Ranking mutations in a minibinder against a lumazine-binding protein

The surface covered on this lumazine-binding target, which may be one domain of a larger protein, consisted of an N-terminal helix, the edge of a beta strand and the adjoining loops. The 79-residue minibinder paired its first strand with that edge and laid two helices against the surrounding side chains.

Target sequence: MSTETNQDHVLLLKVWEDYCDGIYSGDVGKLERIFHPASSMFFNRDKSIVVVPISEYFSIVANREAPAASGAARREKLISLSVPSPDNAVLTATILIAGKSYTDQLALIKENDRWLIVAKTYHLDSVAEA

Starting binder: SKPWQGYTFTLPPDGKGVSVQKNGPPDPNEEEEEKEQDKTFIALVSLYMIRQNKRDEEEDAEEEDEEILAKLEAFVASQ

The two are predicted to dock like this:
Amino acid sequence: MSTETNQDHVLLLKVWEDYCDGIYSGDVGKLERIFHPASSMFFNRDKSIVVVPISEYFSIVANREAPAASGAARREKLISLSVPSPDNAVLTATILIAGKSYTDQLALIKENDRWLIVAKTYHLDSVAEA
Amino acid sequence: SKPWQGYTFTLPPDGKGVSVQKNGPPDPNEEEEEKEQDKTFIALVSLYMIRQNKRDEEEDAEEEDEEILAKLEAFVASQ
């Protein structure tokens, strides 16, 4: 449609690529650039919502062996990208990494011509059997 | 002024084809050139999603996600 609207979809796909690469390589710097500093991750554990502030997630990534270091298999699938307004987007995806499959939902808001993830919800779908 | 015209792209569970929906009212003043440009844009995003989904079915990647995204970026910039 408009060049600006189509460019937003391109920018969002670039965020998706950086998200995938940042997780796989353990690149906290890349992840810090695409997450809003006040964002959190949310998931269900035993029927309750667990909240992980993004700074805590970055510490976890920094202190673990990156999946890339062991050559772990990775498969990322972008399931849905929705841009319902000029400054809001939602992205749904599945990520298989190191034998675990997740369904992720990323909520993004555009700030100063950059798309930032402001919330992530996810579910562990499966763990590969040996 | 034109209404907002963002999209929702969805890959169905069977991984075949991409469903695309405009997130806004139709633009009755849309010109034929705009419609053709939208078709090309939609096709490129859909191709990206389809190729990424198919990577786990192929041992060798024939085309990297970065290459498709670069084509998409170049197309949008040329508009």
């Amino acid at each position: 449609m408009s060049t600006e609207t189509n460019q937003d979809h391109v920018l969002l796909l670039k965020v998706w690529e950086d998200y995938c690469d940042g997780i796989y390589s353990g690149d906290v710097g890349k992840l810090e650039r695409i997450f809003h500093p006040a964002s959190s991750m949310f998931f269900n554990r035993d029927k309750s919502i667990v909240v992980v502030p993004i700074s805590e997630y970055f510490s976890i990534v920094a202190n673990r062996e990156a999946p890339a270091a062991s050559g772990a298999a990775r498969r990322e699938k972008l399931i849905s990208l929705s841009v319902p307004s000029p400054d809001n987007a939602v992205l749904t995806a599945t990520i298989l990494i190191a034998g675990k499959s997740y369904t992720d939902q990323l909520a993004l808001i555009k700030e100063n011509d950059r798309w930032l993830i402001v919330a992530k919800t996810y579910h562990l779908d499966s763990v590969a059997e040996a | 002024s034109k209404p907002w015209q963002g999209y929702t792209f969805t890959l169905p569970p069977d991984g075949k084809g991409v469903s695309v929906q405009k997130n806004g009212p139709p633009d009755p003043n849309e010109e034929e050139e705009e419609k053709e440009q939208d078709k090309t844009f939609i096709a490129l995003v859909s191709l990206y999603m389809i190729r990424q989904n198919k990577r786990d079915e192929e041992e060798d990647a024939e085309e990297e996600d970065e290459e498709i995204l670069a084509k998409l970026e170049a197309f949008v910039a040329s508009q």

All structures and effects on binding were computed, not measured. Each variant was built on the best design so far, called the reference, and compared with it. Mutations were carried forward only when the variant ranked better. Residues belong to the binder unless marked as the target's.

1. F9L in strand 1 and F41W in helix 1 together sent computed binding far down. Both phenylalanines had rested against target H9, with F41 also reaching target N6 and the F9 backbone pairing with target L81. The variant could not be placed reliably on the target. Shrinking one side chain while enlarging the other may have spoiled the fit around the histidine, but their effects could not be separated.

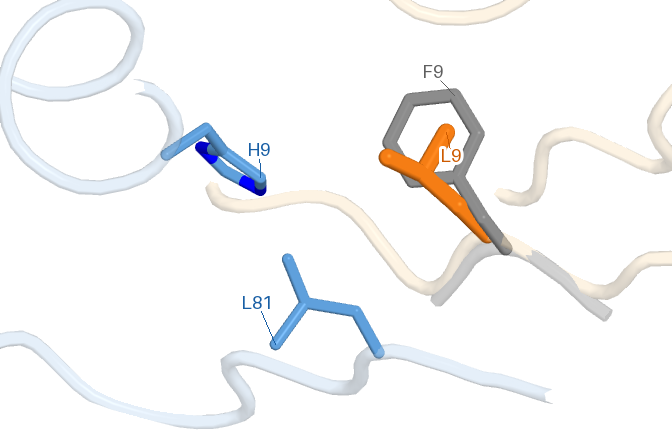
F9L, with the old side chain in gray, the new one in orange, and target H9 and L81 in blue. Here and below, any dashes link polar atoms that lie close in one sampled model; the text goes by what most predictions agree on, which may be fewer bonds.

2. Q5I, in the N-terminal loop, left the ranking essentially unchanged and was not kept. Q5 had only grazed target M1 and T5. I5 made a hydrogen bond to target T5, but through its backbone, so the hydrophobic side chain apparently added little.

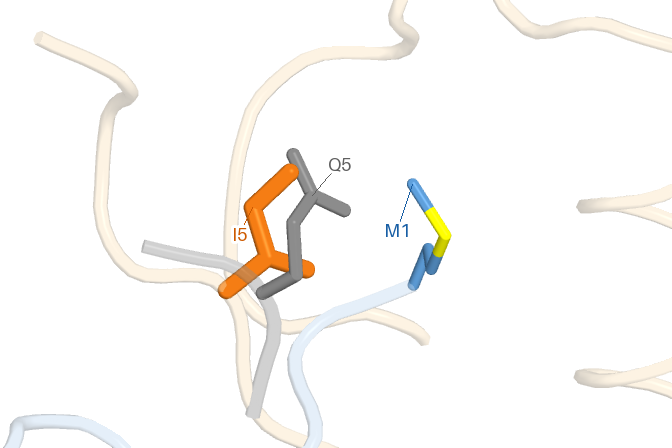
Q5I with target M1.

3. The combination of W4I in the N-terminal loop and V76N in helix 2 was predicted to be severely damaging. W4 had lain against target T5, P84, S85 and P86 and hydrogen-bonded to the backbone of target V83. V76 had covered target N6, Q7 and V10. No dependable bound arrangement emerged, and the cause could have been the lost ring, the polar replacement for valine, or both.

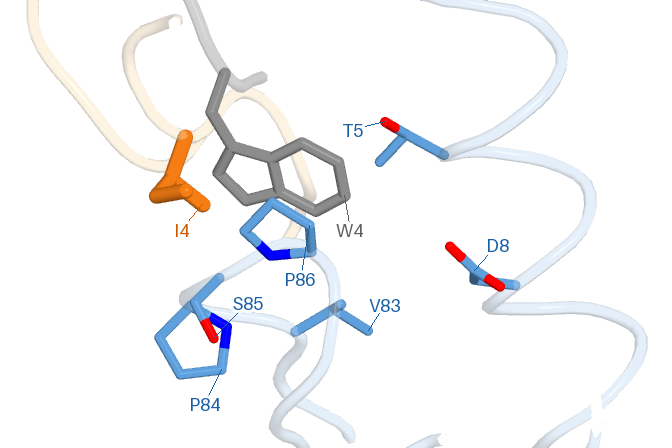
W4I with target T5, D8 and V83 to P86.

4. With T8N in strand 1 and D38M in helix 1, predicted affinity was lower. T8 had hydrogen-bonded to target S82, and D38 to the backbone of target M1. Disturbing these polar contacts was a plausible cause, though the modelled complex was too uncertain to show what replaced them.

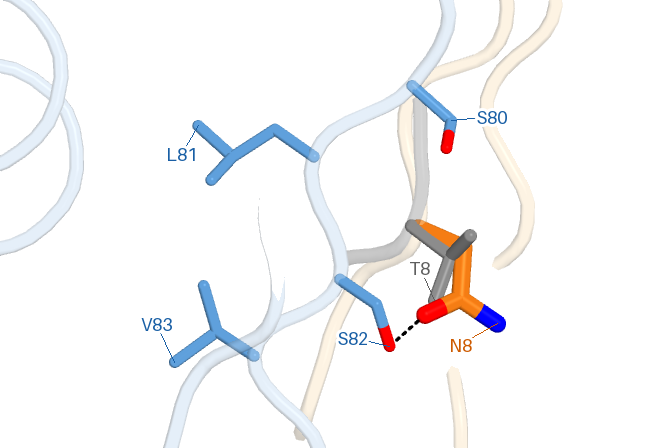
T8N with target S80 to V83.

5. W4H alone was predicted to be tolerated, ranking about level, and the reference kept W4. Histidine preserved the contacts with target T5 and P84 to P86, and hydrogen-bonded to the backbones of target V83 and S85. A smaller aromatic ring that can donate hydrogen bonds seemed sufficient for this loop position.

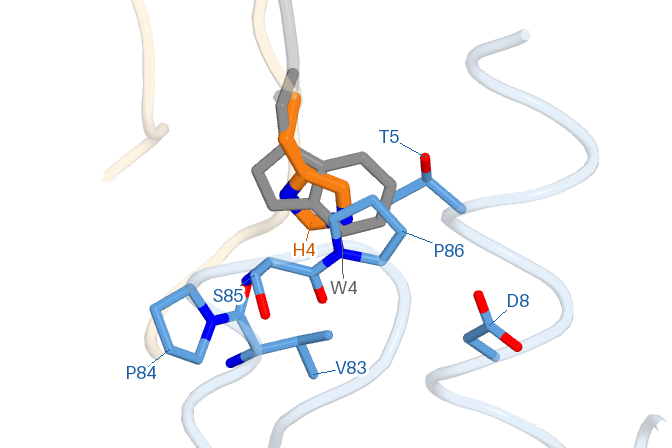
W4H with target T5, D8 and V83 to P86.

6. N23H in strand 2 ranked better and became the reference. N23 had touched target P84 and hydrogen-bonded to the backbone of target V83, whereas H23 kept only the proline contact. Aromatic rings often sit well against proline, which may have outweighed the lost bond. The Q5 backbone also gained a hydrogen bond to target T5.

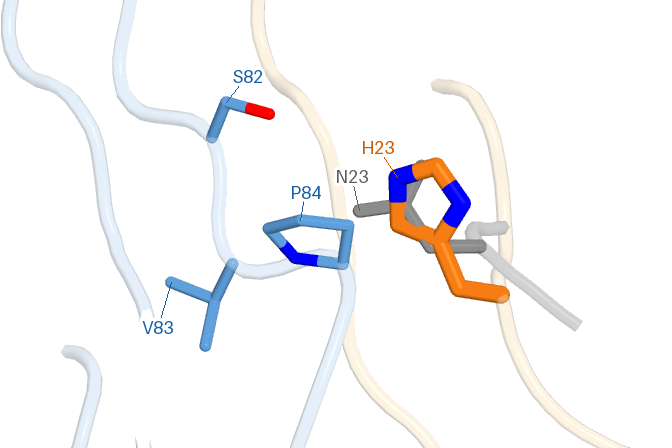
N23H with target S82, V83 and P84.

7. Computed binding went down with Y7A in strand 1. Alanine retained the backbone hydrogen bonds to target H9 and V83, but lost the tyrosine's packing against target M1 and H9. This suggested that the ring contributed something beyond strand pairing, although L72 and E73 also lost contact with target V10.

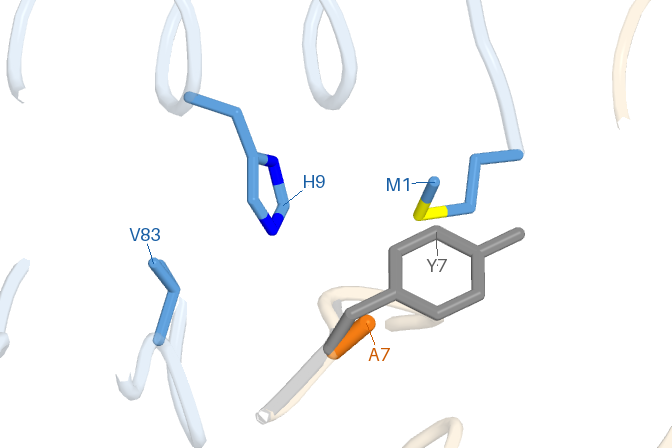
Y7A with target M1, H9 and V83.

8. L69S in helix 2 was predicted to be damaging. In the reference, leucine leaned on target L13 and E17, while serine only brushed the glutamate. A short polar side chain probably could not cover this partly hydrophobic face of the target helix.

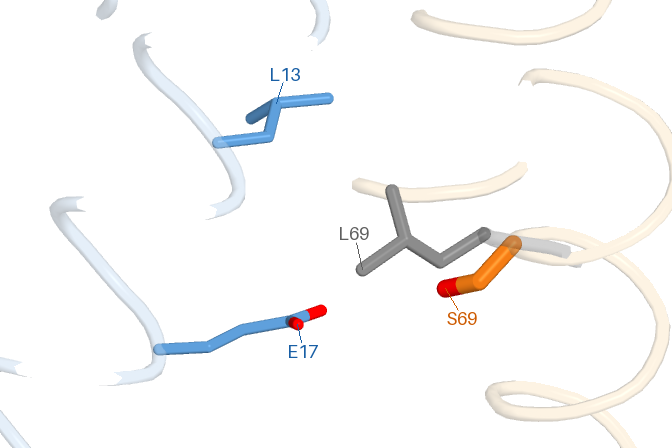
L69S with target L13 and E17.

9. The variant with Y48W in helix 1 and R55N in the following loop ranked worse. W48 still contacted target L13 and W16 and reached target L78, but lacked the tyrosine's hydrogen bond to target E17. N55 gave up the salt bridge to target E76 without finding a lasting partner, and M49 lost contact with target L78. Either mutation could have been responsible.

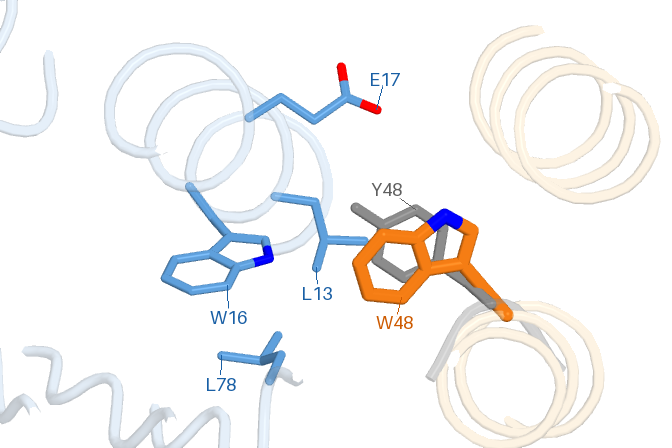
Y48W with target L13, W16, E17 and L78.

10. T8Q in strand 1, paired with E73M in helix 2, lowered predicted affinity. Q8 kept the hydrogen bond to target S82, though the neighbouring F9 backbone lost its bond to target S80. M73 stayed against target V10 and K14 but could not form the glutamate's salt bridge with that lysine. The missing charge pair was a reasonable suspect, as was the disturbed strand.

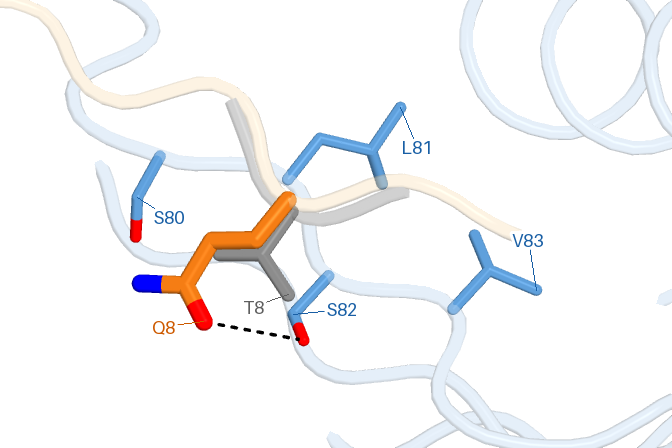
T8Q with target S80 to V83.

11. D38L and F41A, both in helix 1, ranked far worse. D38 had rested against target M1, and F41 against target N6 and H9, and their replacements made only glancing contacts. Removing a phenyl ring probably left a gap over the target helix. That would fit variant 1, though F41 was accompanied by a second mutation in both cases.

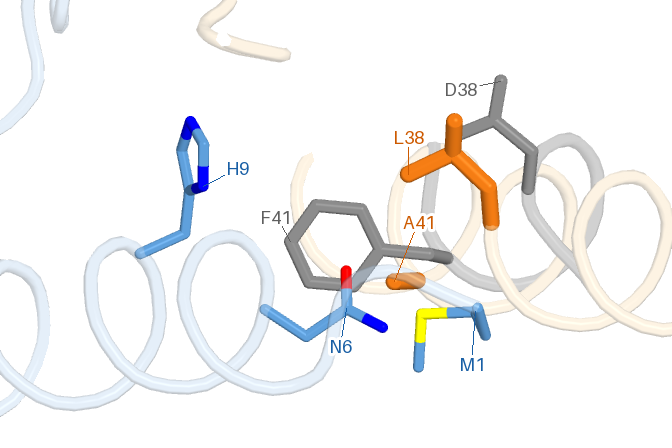
F41A and D38L with target M1, N6 and H9.

12. N53A in helix 1 and E66L in helix 2 raised computed binding, and both entered the reference. A53 settled against target K77, which asparagine had hardly reached. L66 contacted target E17, where E66 had had no stable partner. Closer packing and less negative charge near the target glutamate may both have helped.

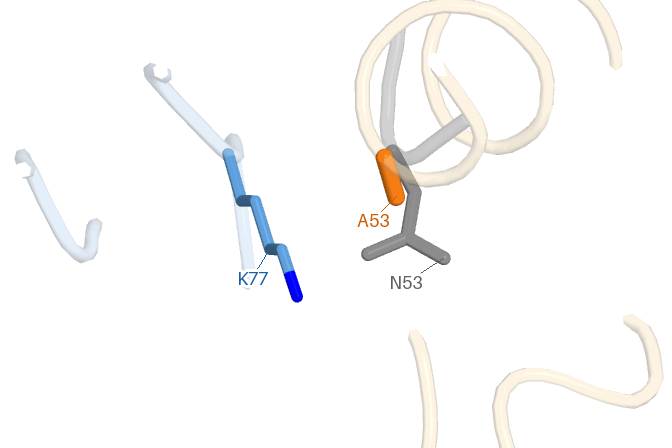
N53A with target K77.

13. T10H in strand 1 made no appreciable difference to the ranking and was dropped. Threonine and histidine alike only skimmed target I79 and S80, so this side chain appeared to contribute little despite sitting in the pairing strand.

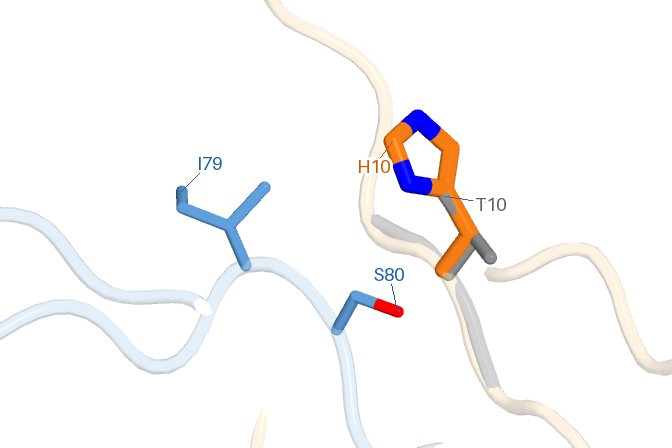
T10H with target I79 and S80.

14. Predicted affinity stayed about the same with K2M in the N-terminal loop, and the reference was retained. The lysine had made marginal contact with target M1 and the methionine had no persistent contact, consistent with a position at the fringe of the interface.

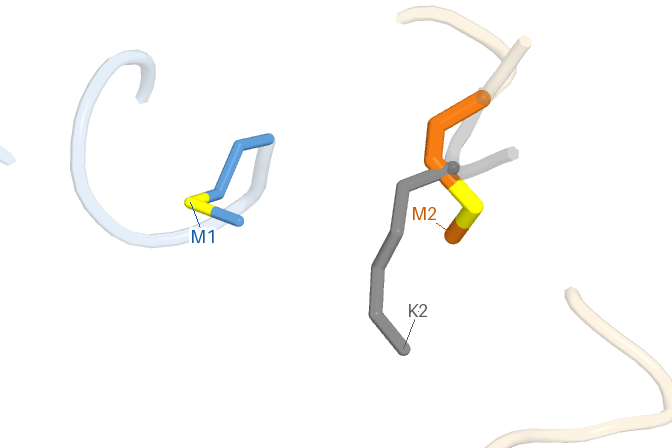
K2M with target M1.

15. Q5T in the N-terminal loop and L11E in strand 1 gave much lower predicted affinity. Position 5 kept its backbone hydrogen bond to target T5. E11 still paired with the backbone of target I79, but its packing moved from that isoleucine to target K77. Trading a hydrophobic contact for a charged group was the likelier cause, although L11E was not tested alone.

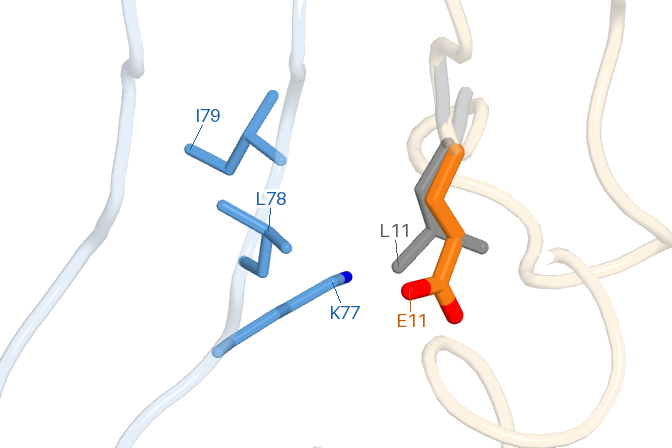
L11E with target K77, L78 and I79.

16. D65T in helix 2 was predicted to be advantageous and was carried forward. D65 had placed a negative charge close to target E17, whereas neutral threonine scarcely touched it, which pointed to relief of repulsion. Helix 1 contacts shifted too: M49 reached target S80, and Q52 exchanged contacts with target W16 and E76 for packing against target K77 and L78.

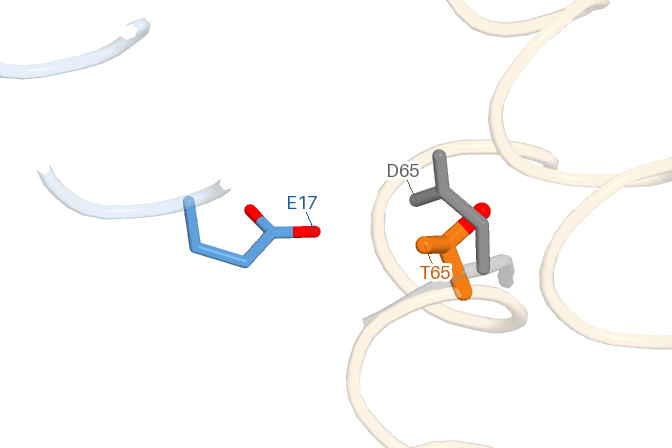
D65T with target E17.

17. Computed binding went up with the loop mutations E31T and D56G, and this variant became the reference. Position 31 had no lasting target contact before or after. D56 had formed a salt bridge with target R75, while G56 only grazed target R74 and R75. The contacts did not explain the gain, though glycine may have let the loop adopt a more favorable shape.

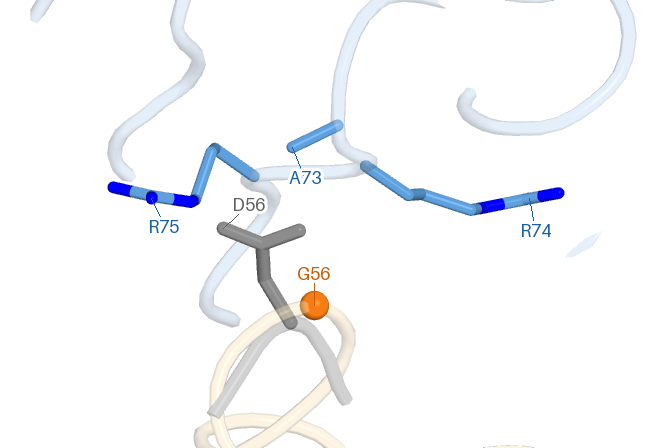
D56G with target A73, R74 and R75.

18. A53Q in helix 1 with L72M in helix 2 ranked about level with the reference, so neither was kept. Q53 contacted target K77 as alanine had, and M72 lay more fully against target L13 than leucine did. Losses elsewhere, including the salt bridge from E57 to target K77, may have offset the added packing.

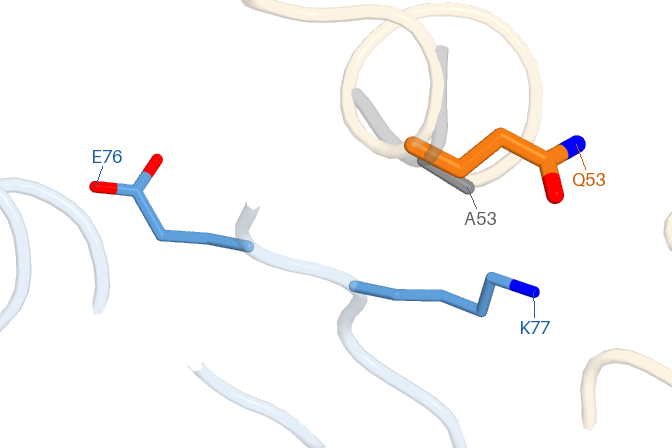
A53Q with target E76 and K77.

The best design was variant 17, which carried N23H, E31T, N53A, D56G, D65T and E66L. It ranked far better than the start, and its interface was predicted with confidence.

Final binder: SKPWQGYTFTLPPDGKGVSVQKHGPPDPNETEEEKEQDKTFIALVSLYMIRQAKRGEEEDAEEETLEILAKLEAFVASQ

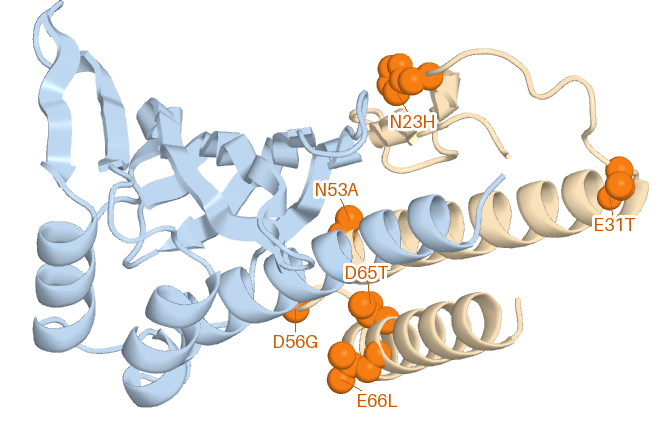
The final complex, with the target in pale blue, the binder in pale orange and the side chains that differ from the start as orange spheres.

Along the target's strand edge, the predictions favored backbone pairing from Y7, F9 and L11 to target V83, L81 and I79, supported by large side chains. These were aromatic rings at 7, 9 and 41 around target H9, and a hydrophobic residue at 11 against target I79, although only Y7 was tested alone. At the target loop from P84 to P86, they favored histidine over asparagine at 23 and accepted either tryptophan or histidine at 4.

Along the target helix, the preferred designs kept leucine at 69, valine at 76, a tyrosine at 48 that hydrogen-bonded to target E17, and a glutamate at 73 paired with target K14. They had uncharged residues at 65 and 66, and alanine or glutamine at 53 against target K77. Positions 2, 5 and 10 seemed permissive. The predictions argued mainly against trimming the side chains that covered target H9 and L13, making hydrophobic contacts polar or charged, and placing an acidic residue beside target E17.